# Mutating a helical minibinder against a YwqK family antitoxin

The binder covered a patch of strands and loops on a YwqK family toxin-antitoxin system antitoxin from Streptomyces goshikiensis. This surface is largely acidic, with exposed methionine and leucine side chains and accessible backbone groups.

Target: MTGFVVVGSGTWFDAEGTARRPGPRPHRPEEVKATNESLMDAVEKIDVDDPDAEMDMADRLFHRGEPYTGEVVEYLGGALVNQETYVEGRPDGLSRSWYKDGTAESEGTLRRGRPTGVFREWHPNGVLKSRQVFDEAGLVLTEEERWDESGRQTKNWKLSGS

Starting design, a two-helix minibinder of 76 residues: MATVEEFLEAVLRKGLEFYQRFERLVEEKEAEAGGGELSEEAWDDIEEFFLKDTRRMGKFVARNIRIQREAARRRR

Structure prediction before any mutation:
Amino acid sequence: MTGFVVVGSGTWFDAEGTARRPGPRPHRPEEVKATNESLMDAVEKIDVDDPDAEMDMADRLFHRGEPYTGEVVEYLGGALVNQETYVEGRPDGLSRSWYKDGTAESEGTLRRGRPTGVFREWHPNGVLKSRQVFDEAGLVLTEEERWDESGRQTKNWKLSGS
Amino acid sequence: MATVEEFLEAVLRKGLEFYQRFERLVEEKEAEAGGGELSEEAWDDIEEFFLKDTRRMGKFVARNIRIQREAARRRR
Repeated sequence: MTGFVVVGSGTWFDAEGTARRPGPRPHRPEEVKATNESLMDAVEKIDVDDPDAEMDMADRLFHRGEPYTGEVVEYLGGALVNQETYVEGRPDGLSRSWYKDGTAESEGTLRRGRPTGVFREWHPNGVLKSRQVFDEAGLVLTEEERWDESGRQTKNWKLSGS
Repeated sequence: MATVEEFLEAVLRKGLEFYQRFERLVEEKEAEAGGGELSEEAWDDIEEFFLKDTRRMGKFVARNIRIQREAARRRR
């Protein structure tokens, strides 16, 4: 569970649609974690289960009747497992997830609910699991690499002509 | 106003997102167990997640029923 990554309105899938999930490992979490905690303390933050948080059928998030700008966090058993930046009710900015023990599971950037640039996932043991590259608009997956838990590459694909 | 079909499609889409998140959690706990029995903590996490995510789904549906109901009232 911890570190589920849902991109945009949950419409983002790989070509197979039922890919194995879970997520990836990491840049060094301790380096990123320290900096990010300071920034997170400075921005508005609500729990995904906040009683005043509601979503419309177009997946726009409202908090107390207004389109939400800020961070949305999810906890499981007291552990932070997901954090996503929203702007005007849509995922926009950094998206991160963690396994329950706090090791990083996924990281990437969203723009208006769609992934942009590089999106990474890690195995629970810290080995990189996948690296996906999206075009600026988040409409086309242009590169995908996958590795097993031992670090052996199991997929290496690039979109021709990109 | 969304048609009944559009509303049901949105509910189905959110249900799929719920199922996918739940499936990921169960797979993670199974991998953690290495083919053995799930720990009590793993079962607790599965239950907590299910209850929370079901509540989120209920809120989504209820809000959108309210919106559609109000739209219908205004069309009279």

All structures and binding outcomes here were computed, and none was measured. Each variant was made from, and compared with, the best design up to that point, called the working design. Mutations always refer to the binder.

## 1. R13H/L25Y

Predicted affinity fell sharply with R13H/L25Y. In helix 1, Arg13 had formed a salt bridge with target Asp59 and a hydrogen bond to the Met57 backbone, while Leu25 grazed target Phe4 and Leu76. Shorter, mostly neutral histidine would struggle to replace arginine, but the variant could not be placed reliably, and either mutation may have been responsible.

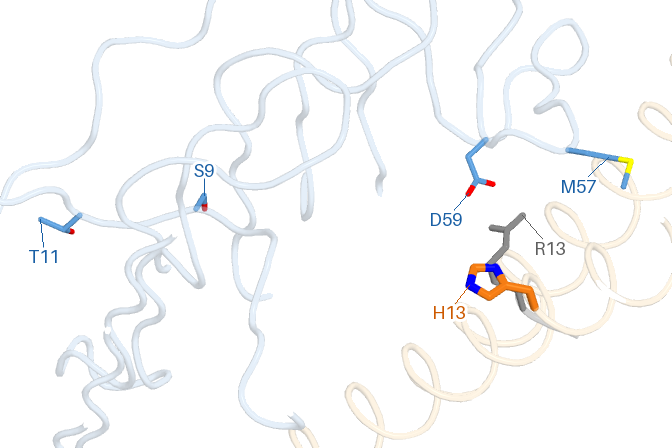
R13H near target Met57 and Asp59, with the old side chain gray, the new one orange and target residues blue. Only one of the repeated predictions is pictured each time, with dashes for its possible hydrogen bonds; some don't hold up in repeat predictions, and the text doesn't count them.

## 2. R21E/K52R

R21E/K52R was much less likely to bind, by the model, and gave no dependable pose. Arg21 in helix 1 had paired with target Glu74, and Lys52 in helix 2 had hydrogen-bonded to the target's Tyr75 backbone. Charge reversal beside Glu74 was the likelier cause, though it was not isolated.

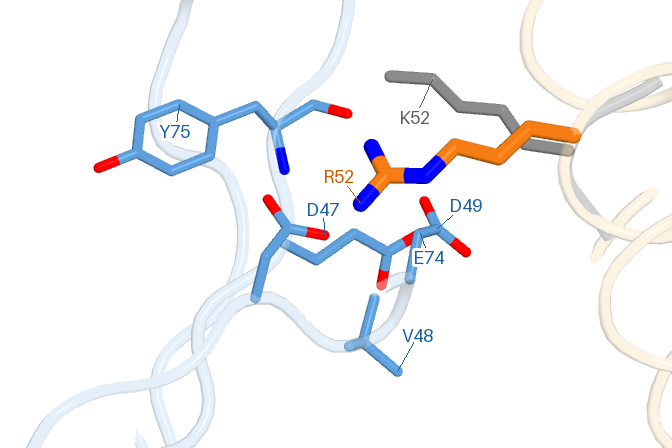
K52R near target Asp49, Glu74 and Tyr75, with the variant superimposed on the earlier design's pose.

## 3. R63Q

R63Q left predicted binding essentially unchanged. Glutamine still lay against target Glu54 but lost arginine's salt bridge, suggesting that this helix 2 charge pair contributed little.

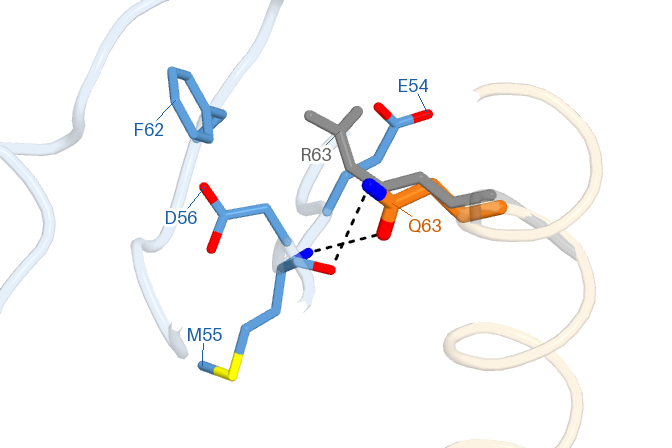
R63Q beside target Glu54, Met55, Asp56 and Phe62.

## 4. L16I/N64E

With L16I/N64E, predicted affinity stayed about level. Neither side chain at position 16 engaged the target steadily. Glu64 in helix 2 still touched target Met57 but lost asparagine's hydrogen bonds to the Met55 and Met57 backbone, and binder Phe7 and Phe60 each lost a methionine contact. The contacts did not explain this tolerance.

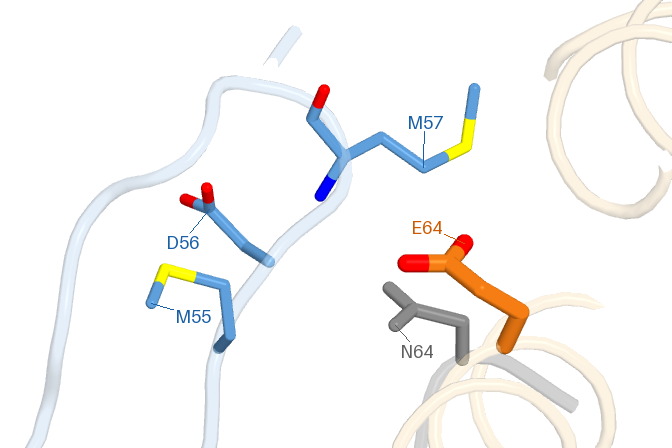
N64E beside target Met55, Asp56 and Met57.

## 5. F22V/L25I

The modelled interface deteriorated with F22V/L25I. Position 22 had no lasting target contact before or after, and Ile25 brushed target Leu76 but no longer Phe4. Two β-branched residues may have destabilized helix 1.

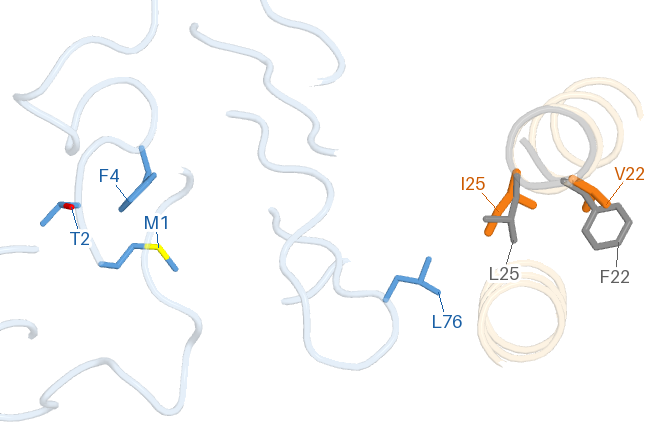
L25I and F22V, shown with target Phe4 and Leu76.

## 6. L25F/F60W

L25F/F60W was computed to be unfavorable. Phe25 sat more firmly against target Leu76, and Trp60 kept phenylalanine's contacts with target Met55 and Met57 while adding a hydrogen bond to the Asp56 backbone. Binder Lys52 gained a salt bridge to target Asp49, but binder Ala10 lost Met57. The larger rings may have disturbed the fit despite the added contacts.

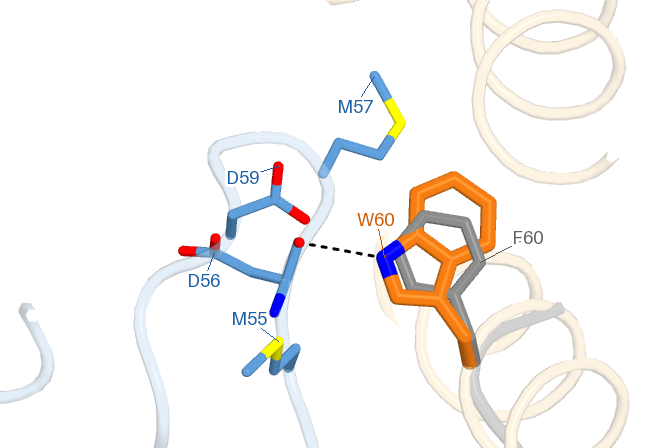
F60W among target Met55, Asp56, Met57 and Asp59.

## 7. Q20L

Q20L made no appreciable difference to predicted binding. Neither side chain held a target contact from this helix 1 position. Nearby, binder Arg24 paired with target Glu121 but also approached Lys129, effects that may have cancelled.

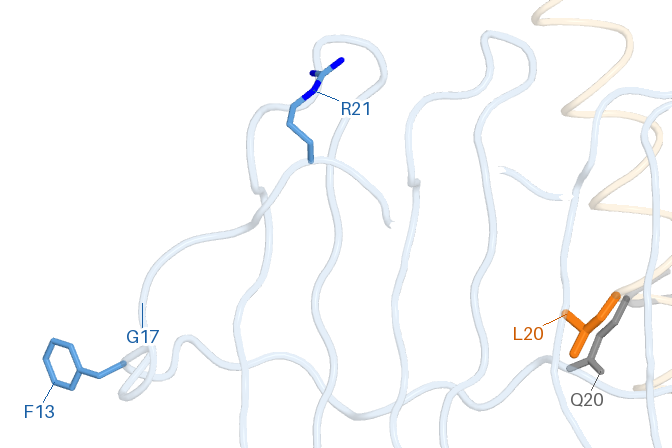
Q20L with target Phe13, Gly17 and Arg21.

## 8. E48I

Predicted affinity dropped steeply with E48I, and no reliable pose remained. Glu48 in helix 2 had rested against target Leu76 and hydrogen-bonded to the Gly77 backbone. Isoleucine offers a nonpolar surface but cannot make that bond, which probably helped anchor the helix.

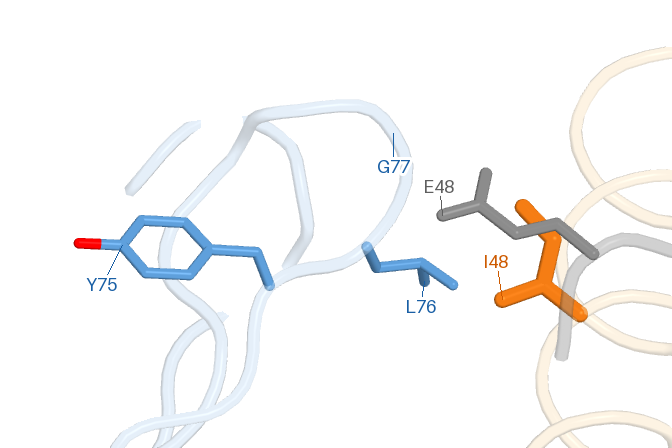
E48I near target Tyr75, Leu76 and Gly77.

## 9. R24K/Q68M

R24K/Q68M improved predicted binding and became the working design. Arg24 had only skimmed target Val5, whereas Lys24 formed a salt bridge with target Glu105. Late in helix 2, Met68 lost glutamine's faint contact with target Met57. The new charge pair was a plausible cause, but the mutations were not tested separately.

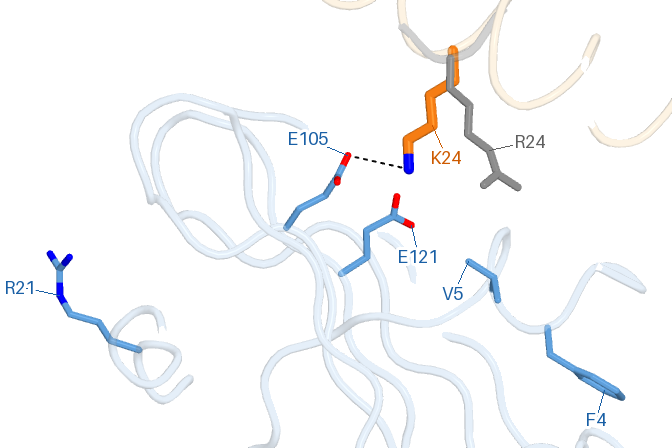
R24K with target Val5, Glu105 and Glu121.

## 10. K14Y/N64W

The model rated K14Y/N64W far less likely to bind and could not place it with confidence. Tyrosine removed the charge that had paired Lys14 with target Asp59. Tryptophan added bulk where Asn64 had fitted against target Asp56 and Met57 and bonded to the Met55 backbone. Since glutamate had been tolerated there, crowding or the missing lysine seemed likelier causes than the lost hydrogen bond.

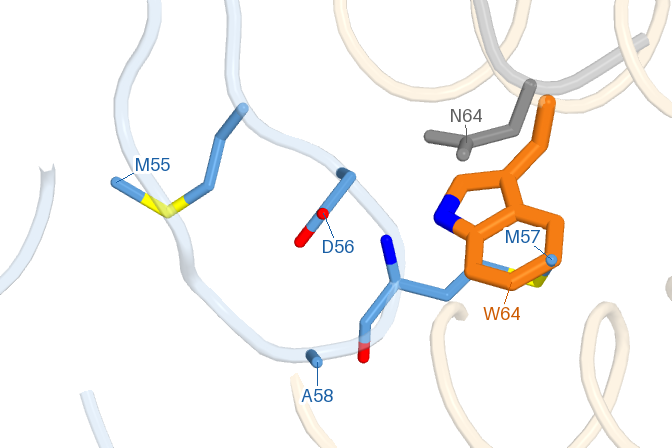
N64W near target Met55, Asp56 and Met57, with the variant overlaid on the earlier design's pose.

## 11. D45H/E48N

Predicted binding was greatly reduced by D45H/E48N, which had no trustworthy pose. Asp45 in helix 2 had touched target Leu76 and formed a salt bridge with Lys100. Histidine removed that negative charge, and asparagine may have been too short to reach the target's Gly77 backbone as Glu48 had.

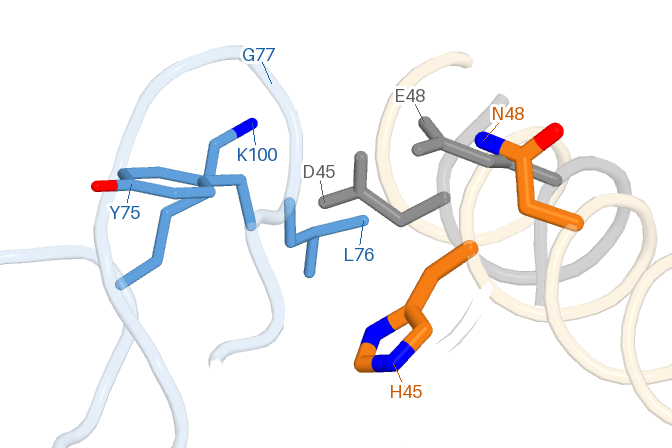
D45H and E48N near target Leu76, Gly77 and Lys100.

## 12. E28S/D45S

E28S/D45S was computed to be strongly unfavorable. Ser28 in helix 1 kept contact with target Tyr99 and removed a like charge near Glu105. Ser45, however, made only a hydrogen bond to target Lys100, losing the salt bridge and the Leu76 contact. Together with the previous variant, this pointed to a need for Asp45, without isolating it.

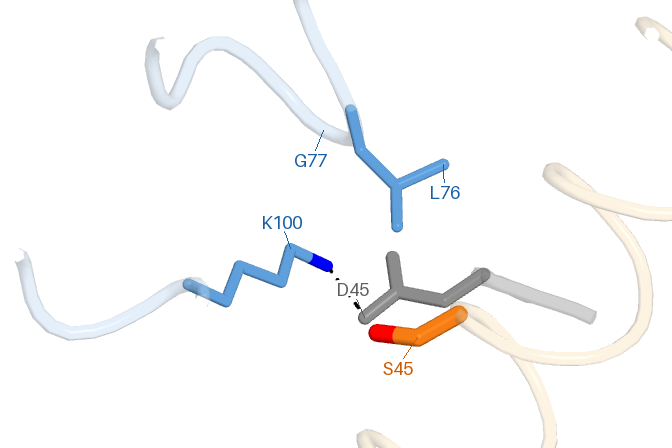
D45S beside target Leu76, Gly77 and Lys100.

## 13. F49L

Predicted affinity rose with F49L, which was carried forward. Both side chains only grazed target Glu74 and Leu76, but neighbors in helix 2 rearranged. Binder Arg56 gave up its salt bridges to target Glu74 and Asp49, which passed to Lys52 and Arg55 respectively, while binder Asp53 came near Glu74. The smaller leucine may have allowed a better arrangement of these charges.

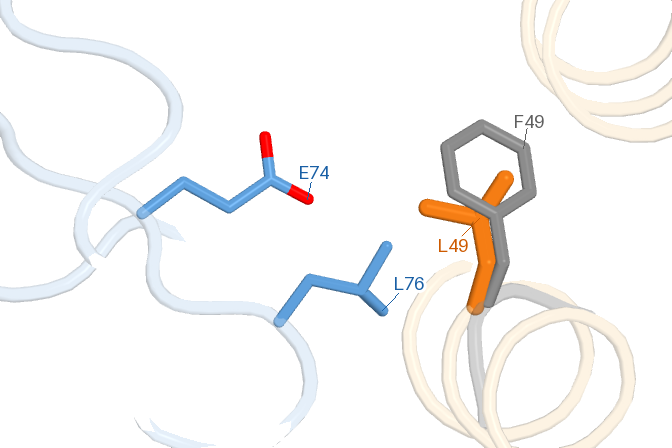
F49L next to target Glu74 and Leu76.

## 14. E28R/E48D

E28R/E48D lowered predicted affinity. Arg28 touched target Tyr99 and turned the repulsion with Glu105 into a salt bridge. The shorter Asp48, however, lost the hydrogen bond to target Gly77 and only brushed Leu76, and the helix 2 salt bridges reverted to Arg56. As in the earlier variants at position 48, losing glutamate was a probable cost.

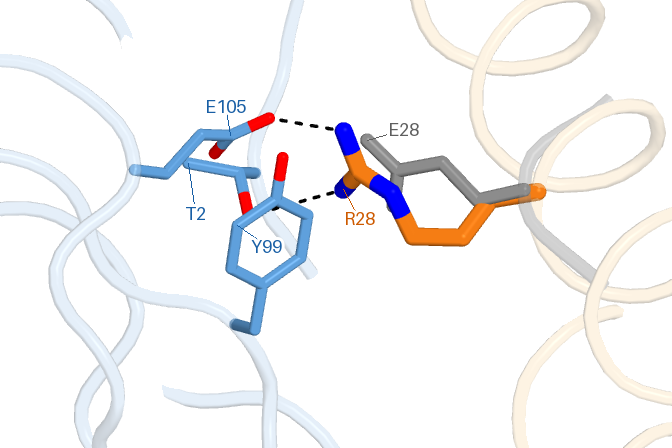
E28R with target Tyr99 and Glu105.

## 15. K52R/R75A

The modelled interface improved with K52R/R75A, making it the working design. Arg52 kept lysine's salt bridge to target Glu74 and hydrogen bond to the Tyr75 backbone, and its broader side chain also lay against Asp49 and Glu74. Position 75, at the end of helix 2, had no stable target contact either way. Arg52 was thus the likelier contributor, which also cast further suspicion on R21E in variant 2, although the background differed.

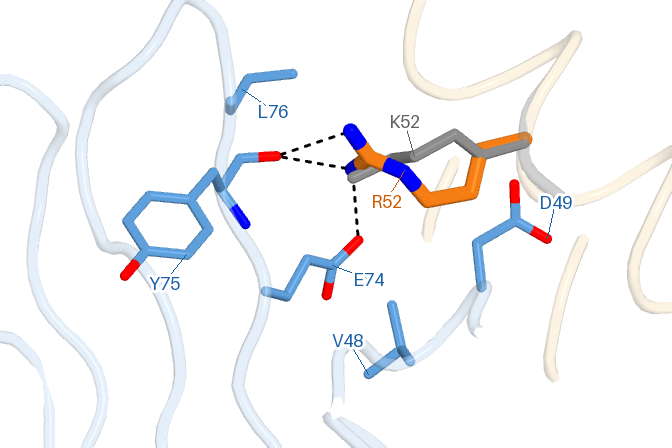
K52R among target Asp49, Glu74 and Tyr75.

## 16. F7M/L49I

Predicted binding was reduced by F7M/L49I. Met7 in helix 1 preserved phenylalanine's contact with target Met57, and Ile49 pressed more closely on target Leu76. However, binder Leu25 lost Leu76, and binder Asn64 lost its Met55 hydrogen bond and Asp56 contact. Either mutation could have shifted the fit.

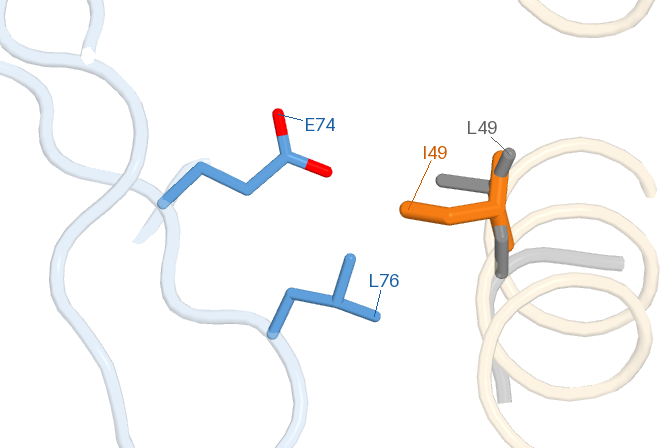
L49I beside target Glu74 and Leu76.

## What the predictions favor

The best design came from variant 15 and carried R24K/F49L/K52R/Q68M/R75A. Its predicted binding was much better than that of the starting design, with a confidently modelled interface.

Final design: MATVEEFLEAVLRKGLEFYQRFEKLVEEKEAEAGGGELSEEAWDDIEELFLRDTRRMGKFVARNIRIMREAARRAR

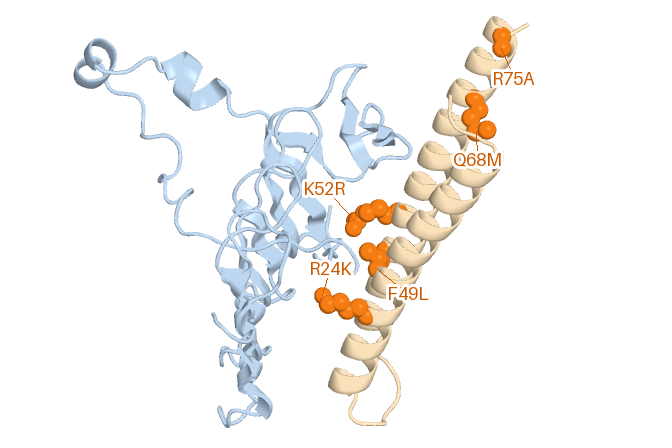
The final complex, with the target pale blue, the binder pale orange and side chains that differ from the start as orange spheres.

The predictions favor positive binder side chains facing the target's acids: Arg13 and Lys14 at Asp59, Arg21 and Arg52 at Glu74, Lys24 at Glu105 and Arg55 at Asp49. Around target Leu76, Gly77 and Lys100 they favor acids instead, with Asp45 pairing with the lysine and Glu48 long enough to reach the backbone. Binder Phe7, Ala10 and Phe60 cover target Met57, and leucines at 25 and 49 suit the edge of Leu76. Binder positions 16, 20 and 63 tolerated the changes tried, and position 64 accepted glutamate.

Changes to avoid are replacing Glu48 and, on the less certain evidence of paired mutations, removing the charges at binder positions 13, 14, 21 and 45 or adding larger aromatic rings at 25, 60 and 64.